Side-chain replacements in a minibinder against 2-dehydropantoate 2-reductase

The target is 2-dehydropantoate 2-reductase from Desulfurococcaceae: MEYCIIGGGAVGGILAYYLHKGGFGGRIGVFYRRNDSIKAVEEAGGIFVEAGGEPYLVPVTPLHYTTLDVSCEFVVNAVKAVDVPSTLGLMRHLSHSSRVVVMVQNGFGSLELAEEEMPDKCVAAGVVYFGGERVGENYVKHTGGNSIILGSRRGLCHGLMDLAAALRRGGCDARVVSNIDFYRWLKLALNSVVNPLTAIAMARNRVVLLDEARPLVELILDEVVEAAGIHGFNLDKRQLVKHVLNGARSTGENYSSMAQDVARGRRTEVDYINGFIARTLESAGRGLTVNKIITLIIHLIEGWREYEGHS

The starting design is a 63-residue minibinder: MSSSDSAEHVIIQKYKKGEPLTEEQAEILDFLMFLLDALPGDEPLVFYYENSKGEEAVAELSK

The two are predicted to dock like this:
Amino acid sequence: MEYCIIGGGAVGGILAYYLHKGGFGGRIGVFYRRNDSIKAVEEAGGIFVEAGGEPYLVPVTPLHYTTLDVSCEFVVNAVKAVDVPSTLGLMRHLSHSSRVVVMVQNGFGSLELAEEEMPDKCVAAGVVYFGGERVGENYVKHTGGNSIILGSRRGLCHGLMDLAAALRRGGCDARVVSNIDFYRWLKLALNSVVNPLTAIAMARNRVVLLDEARPLVELILDEVVEAAGIHGFNLDKRQLVKHVLNGARSTGENYSSMAQDVARGRRTEVDYINGFIARTLESAGRGLTVNKIITLIIHLIEGWREYEGHS
Amino acid sequence: MSSSDSAEHVIIQKYKKGEPLTEEQAEILDFLMFLLDALPGDEPLVFYYENSKGEEAVAELSK
Repeated sequence: MEYCIIGGGAVGGILAYYLHKGGFGGRIGVFYRRNDSIKAVEEAGGIFVEAGGEPYLVPVTPLHYTTLDVSCEFVVNAVKAVDVPSTLGLMRHLSHSSRVVVMVQNGFGSLELAEEEMPDKCVAAGVVYFGGERVGENYVKHTGGNSIILGSRRGLCHGLMDLAAALRRGGCDARVVSNIDFYRWLKLALNSVVNPLTAIAMARNRVVLLDEARPLVELILDEVVEAAGIHGFNLDKRQLVKHVLNGARSTGENYSSMAQDVARGRRTEVDYINGFIARTLESAGRGLTVNKIITLIIHLIEGWREYEGHS
Repeated sequence: MSSSDSAEHVIIQKYKKGEPLTEEQAEILDFLMFLLDALPGDEPLVFYYENSKGEEAVAELSK
């Protein structure tokens, strides 16, 4: 396989779409945990990706997490942050043949786990600015955006420019940067506001723009600025608020990934977003934080959804 | 299609030369300056891109 994607959900499916369009016929393998997903992809001959029109069938080879007789030039891990631990063994195995491994999860924690698992590998991250929804076992709806920021904490990973070029040829605005952690902090700021507020309100991203939301936006971002400072980044609060509100406005008609998770009774990424900010501040001696309260509210919602679903 | 300079590279070059920017480019530059100011010390803002010759290149903005 030229491209191996771990996880055929919203992000993985859209990446497969871009790589198919831009990869010059490179083979795409997609790893699934569940046999139902593999069967659906085999029967259709790929993943359907819908981007405002008729669905496009993206030809991929569906693979199980236990399929280890596969060689991959590029590995992209596109499972949700909560599922990354179950993929570490597969990633380590695939990394032996790969030029680069890329982690595209929201929040902080997933890149760090991958680096610990593969200390001799140049592990990159992707900060995703496109969205989608998995609406069937092999059907993904692309709901907006077209960009990704790629980079590592260790300079420029070999092959990352080639991966970015393939994505760009496929219609993705793929950019390669130094100091990927800085861009991860900017995305974290956006997610720390948009994701929990939309999940709590069960609303589209534009809910963040309400006058009633503004005090909470300010409180959340005060703590993001403080937490980023502990990590060496001096984020100006006024400009950060502008950045976050512009992001919410430009995607205002979309549901966040966290709102989607809550609606479906799934675990959210809150521990990797607001929970990370809270833990950073707690480790620095702060008492109770707004980000901790938000984390607890989302945990309550998750627990209630699980109780209603009898699991 | 030949690869072109990245949007960041074009904007950074125009800024360094004092050339006029479109409204969209000026907003992007404002954001790039926010990013630069947030970095520790004298660390430059760095973007890797493929130039019009297909070669790996670097766009850099310093304080």

All structures here are computed, and each effect on binding is a judgment drawn from a predicted interface, with nothing measured.

The binder's first strand runs alongside the target, pairing its backbone with target Val176 and Ser178. Its second helix lays Phe31, Phe34, Leu35 and Ala38 on a largely hydrophobic surface that includes target Phe182, Tyr183, Leu186 and His243. From the first helix, Glu8 forms a salt bridge with target Arg175. Each new design is made from the best so far, called the parent, and compared with it.

The first replacement is Tyr48 to Met. The tyrosine lies against target Leu156, Met161, Val176, Val177 and Ser178, and hydrogen bonds to Val176 through its backbone. The variant's predicted affinity comes out behind the parent's. The model cannot place it with confidence. Methionine is hydrophobic too, but a flexible chain is probably a poor substitute for a broad ring spanning this patch.

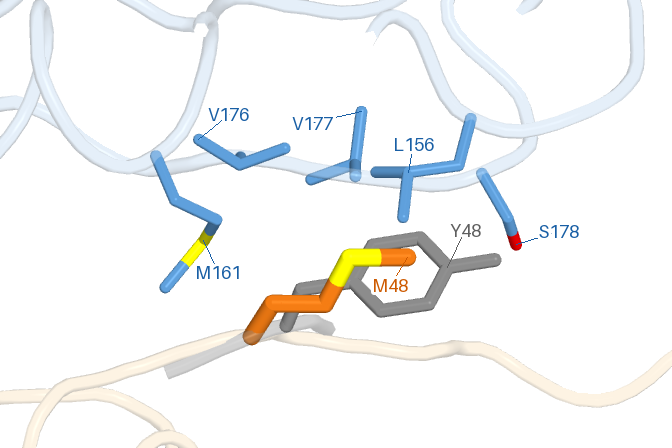
Tyr48 to Met beside target Leu156, Met161 and Val176 to Ser178, with the old side chain gray, the new one orange and target residues blue. Dashes in these pictures mark polar contacts in a single prediction; only those that persist from model to model count as bonds in the text.

The next design pairs Ala38 to Ser with Glu56 to Asp. Ala38 touches target Phe182 and Leu235 and makes a backbone hydrogen bond with Asn234, while Glu56 rests on target Met161. Against the parent, modelled binding is stronger, so this becomes the new parent. Both new residues keep the old contacts, and binder Leu35 loses touch with target Tyr183. The contacts offer no explanation for the gain, and either replacement could be responsible.

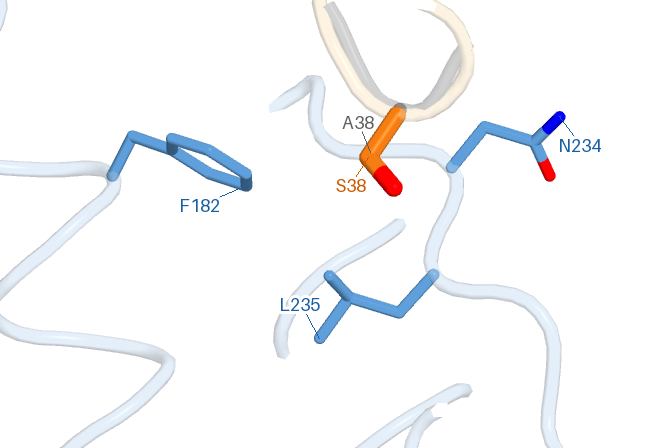
Ala38 to Ser, with target Phe182, Asn234 and Leu235.

Glu8 to Ile comes with Pro40 to Asp. Glu8 holds its salt bridge to target Arg175, and Pro40, in a loop, leans on target Phe233. The variant is predicted to bind far more poorly. No reliable docking emerges. Isoleucine cannot pair with arginine's charge, and aspartate brings a charge to an aromatic surface while loosening the loop, so both may contribute.

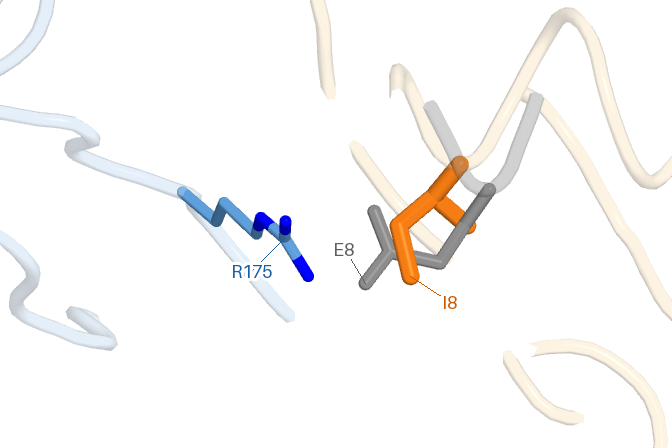
Glu8 to Ile, with target Arg175.

Glu50 to Ile alters a position on the first strand that only grazes target Met161. Its computed affinity falls far behind the parent's, and its position on the target becomes uncertain. So faint a contact does not account for this. The glutamate may support the binder's own fold, or be attracted to nearby target Arg168.

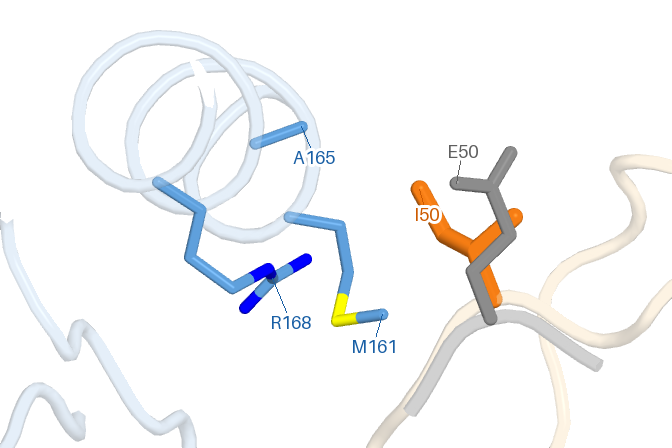
Glu50 to Ile, with target Met161, Ala165 and Arg168.

Phe31 to Leu shrinks a helix residue that sits against target His243. Compared with the parent, expected binding is weaker. Leucine still reaches His243, but other contacts shift: binder Phe34 gains target Leu240, Leu35 trades target Phe182 for Tyr183, and Pro40 leaves target Phe233. The larger, flat ring may seat the helix better.

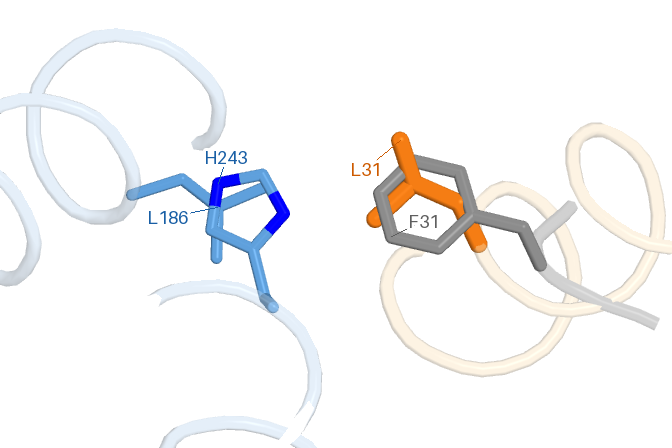
Phe31 to Leu, with target Leu186 and His243.

Another design combines Ser2 to Glu, Asp37 to His and Val46 to Tyr. Ser2 has no lasting target contact, Asp37 brushes target Asn234, and Val46 lies on target Ser178, pairing with its backbone. The variant shows poorer predicted binding. Tyr46 keeps the pairing and adds a hydrogen bond from its backbone to Ser178, while Glu2 and His37 remain peripheral. Binder Leu35 regains target Tyr183, but Pro40 loses target Phe233. The extra bond apparently does not offset the costs, which cannot be pinned on one replacement.

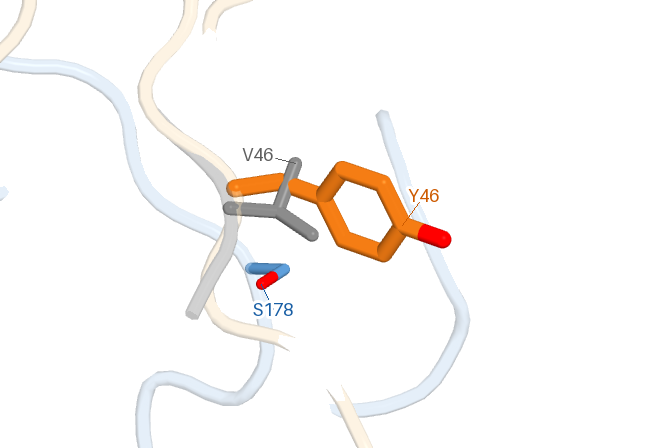
Val46 to Tyr, with target Ser178.

Ala7 to Asp, Leu45 to Val and Val58 to Ser are tried together. Ala7 and Val58 make no consistent target contact, and Leu45 just skims target Tyr183. Predicted affinity comes out ahead of the parent's, and all three are carried forward. Asp7 forms a salt bridge with target Arg175, Val45 lightly touches target Asn179, and Ser58 stays clear. Binder Phe31 now settles on target Phe182, Tyr183 and Leu186, though Leu39 lets go of Phe182. Both the added charge pair and the better-seated ring are plausible causes, but the replacements are not tested separately.

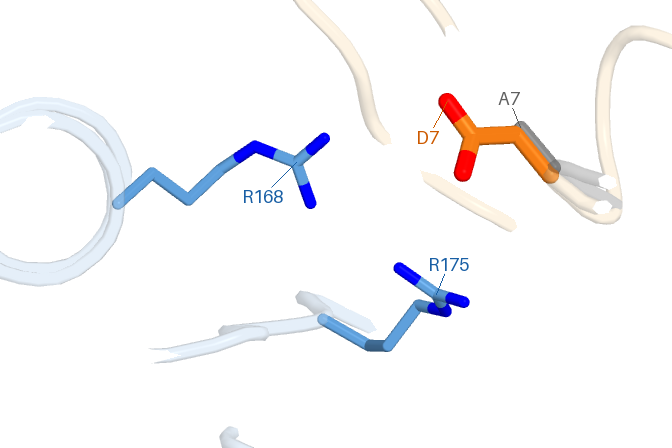
Ala7 to Asp, with target Arg168 and Arg175.

Next come Phe34 to Tyr, Ser38 to Lys and Asp56 to Asn. Phe34 covers target Phe182, Leu186 and Gln239, Ser38 touches Phe182 and bonds to the Asn234 backbone, and Asp56 contacts Met161. Relative to the parent, modelled binding is far weaker. The prediction yields no trustworthy arrangement of the complex. A long, charged lysine may not fit where serine did, though the added hydroxyl at 34 or the lost charge at 56 could also matter.

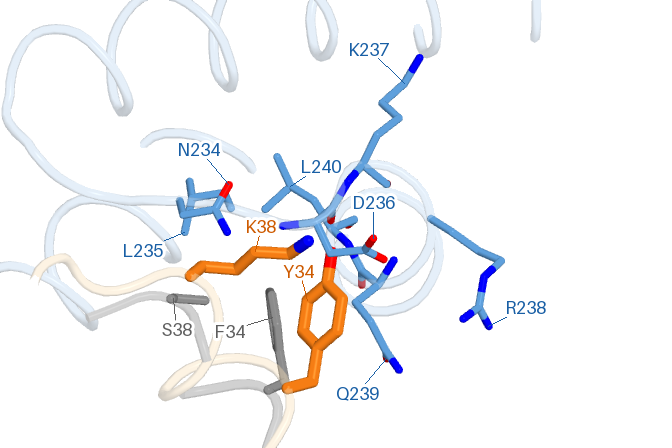
Phe34 to Tyr and Ser38 to Lys, laid onto the parent's pose, with target Asn234 through Leu240.

Phe31 to Asp replaces the ring now resting on target Phe182, Tyr183 and Leu186. The variant is computed to bind more poorly. Aspartate finds no stable partner, binder Phe34 loses target Phe182, and Leu35 and Leu39 lose target Asn179. A short, charged side chain is ill suited to this greasy surface, and as with leucine, losing the ring seems to unsettle its neighbors.

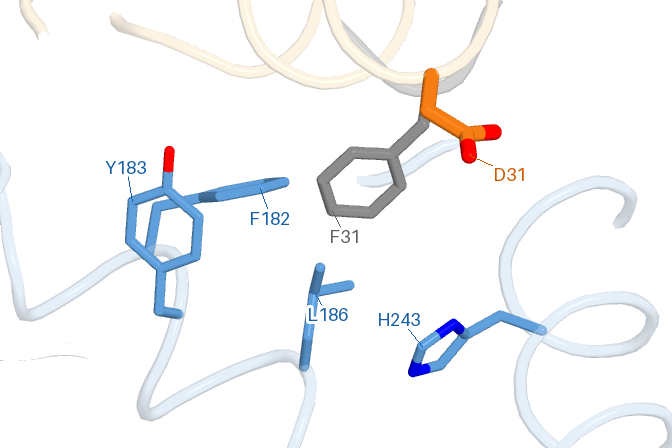
Phe31 to Asp, with target Phe182, Tyr183, Leu186 and His243.

Phe47 to Val trims a strand residue that lies on target Val177. Predicted affinity comes out about even, and the parent stays. Valine barely reaches target Val176, while binder Glu8 stops packing against target Arg175 and Leu35 leaves target Asn179. This ring seems to add little, and valine's preference for strands may help preserve the backbone pairing.

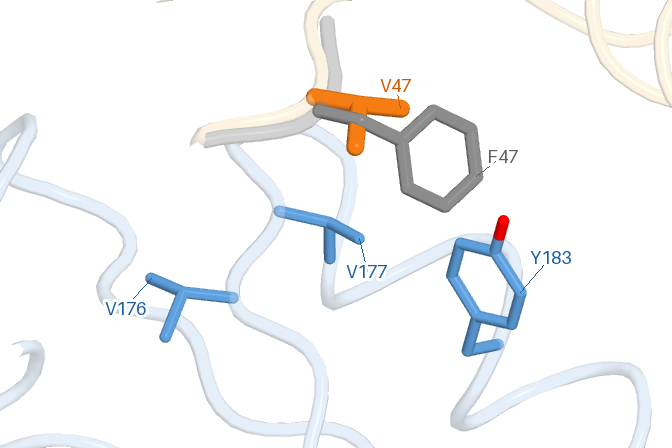
Phe47 to Val, with target Val176, Val177 and Tyr183.

Pro44 to Val is joined by Val45 to Leu. The backbone of Pro44 hydrogen bonds to target Asn179, which Val45 grazes. Against the parent, expected binding is much weaker. The Pro44 bond is gone, and both new residues only skim the target around Ser178. Binder Met1, Val46 and Phe47 pick up contacts, but Phe31 loses target Phe182 and Tyr183, and Leu35 loses Asn179. Proline may shape the entry to the strand, and leucine may undo a benefit of valine at 45.

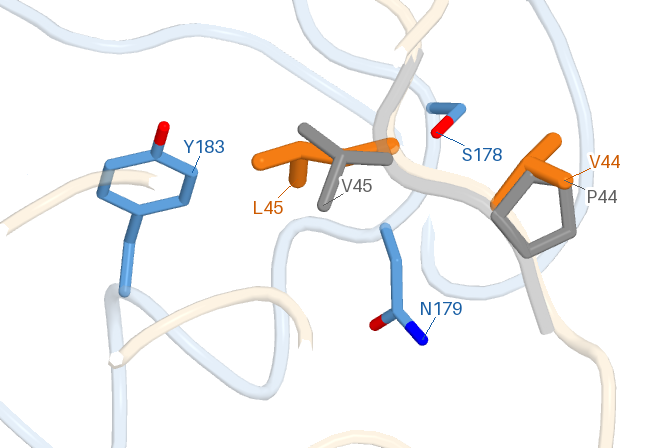
Pro44 to Val and Val45 to Leu, with target Ser178, Asn179 and Tyr183.

Val45 to Asn and Val46 to Leu fall in the same stretch. Val45 lightly touches target Asn179, while Val46 rests on Ser178 and hydrogen bonds to both residues through its backbone. This variant shows much poorer predicted binding, with no dependable placement on the target. Valine favors an extended backbone more than either newcomer does, so the pair may destabilize the strand.

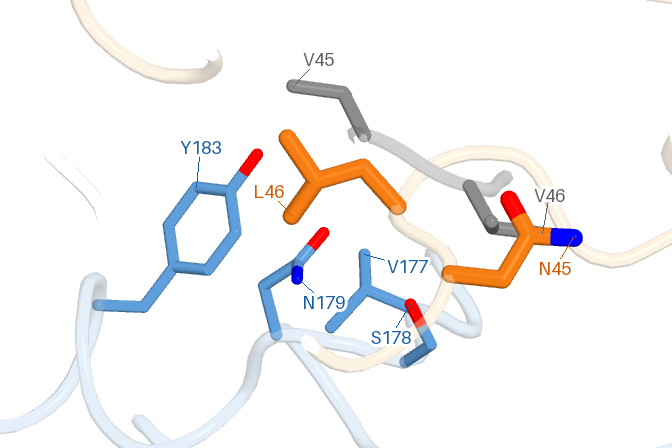
Val45 to Asn and Val46 to Leu, laid onto the parent's pose, with target Val177, Ser178, Asn179 and Tyr183.

Leu35 to Ala cuts back a helix residue that contacts target Asn179, Phe182 and Tyr183. Its modelled affinity comes out ahead, making it the new parent. Alanine keeps only Phe182. Binder Leu39 returns to that ring, Met1 reaches target Arg168 and Phe47 reaches Arg175, while Val46 gives up its bond to Asn179. Leucine may have been slightly crowded, with the small, helix-friendly alanine letting the surrounding residues settle.

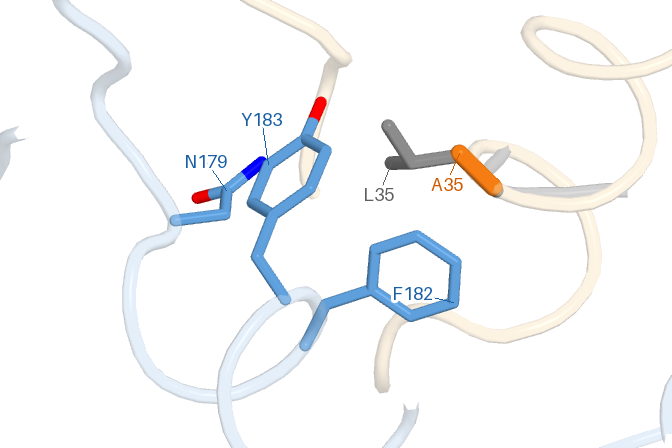
Leu35 to Ala, with target Asn179, Phe182 and Tyr183.

Ser38 to His enlarges the residue that touches target Phe182 and pairs with the Asn234 backbone. Versus the parent, computed binding is far weaker. Histidine contacts Phe182, Leu235 and Asp236 and hydrogen bonds to Gln239 and the Asp236 backbone. However, the Asn234 bond disappears, binder Leu39 leaves target Phe233, and Met1 leaves target Arg168. Bulk here probably pushes the end of the helix off the target loop, which would also fit the lysine design.

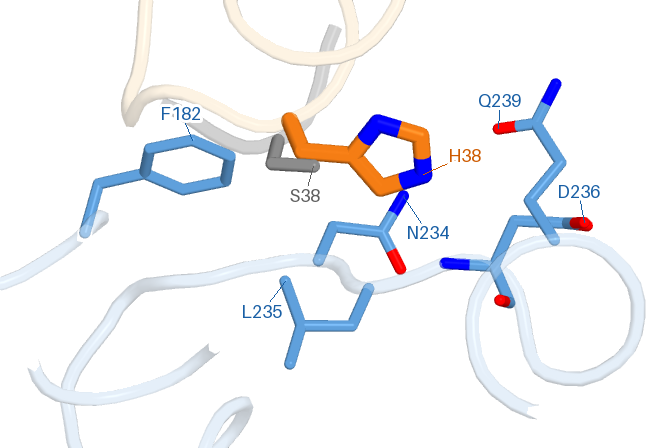
Ser38 to His, with target Phe182, Asn234, Leu235, Asp236 and Gln239.

Met1 to Phe is combined with Phe31 to Ile and Tyr49 to Leu. Met1 lies on target Arg168, Phe31 on Tyr183 and Leu186, and Tyr49 just brushes Met161. The variant is predicted to bind far more poorly. Phe1 keeps Arg168, Leu49 stays marginal, and Ile31 shifts to target Phe182 and His243. Binder Asp30 gains a salt bridge to target Lys242, but Asp7 loses its bridge to Arg175, and Leu39 loses Phe182 and Phe233. Removing the ring at 31 is a likely contributor, given the earlier replacements there, though it may not act alone.

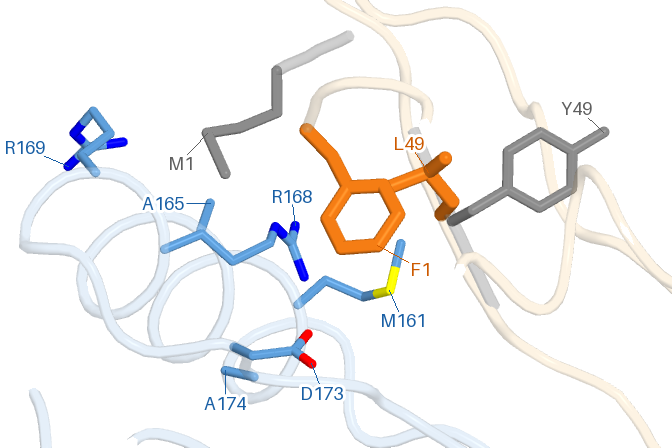
Met1 to Phe and Tyr49 to Leu, with target Met161, Ala165, Arg168, Arg169, Asp173 and Ala174.

The best design overall carries Ala7 to Asp, Leu35 to Ala, Ala38 to Ser, Leu45 to Val, Glu56 to Asp and Val58 to Ser. It is predicted to bind far better than the starting design, with a confidently modelled interface.

Its sequence is: MSSSDSDEHVIIQKYKKGEPLTEEQAEILDFLMFALDSLPGDEPVVFYYENSKGEDASAELSK

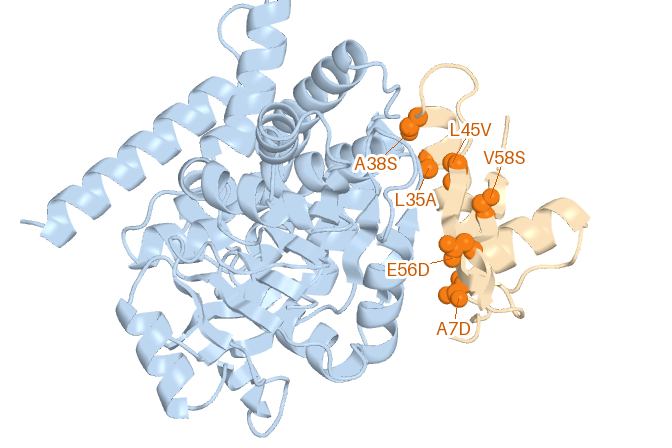
The final complex, with the target pale blue, the binder pale orange and side chains that differ from the start as orange spheres.

For this target, the predictions favor a strand paired with target Val176 and Ser178, with binder Tyr48 spread over the patch around target Leu156 and Met161. They favor keeping Pro44, Val45 and Val46 leading into that strand, and Glu50 further along, whereas position 47 tolerates valine. Acidic residues at binder positions 7 and 8 suit target Arg168 and Arg175, although neither is tested alone.

On the helix, the preferred design puts phenylalanines at 31 and 34 over the surface formed by target Phe182, Tyr183 and Leu186, with small residues at 35 and 38. Binder Leu39 and Pro40 then rest on target Phe233. The predictions argue against bulk at 38, against giving up the rings at 31 and 48, and against adding hydrogen bonds at the expense of how the helix and loop sit.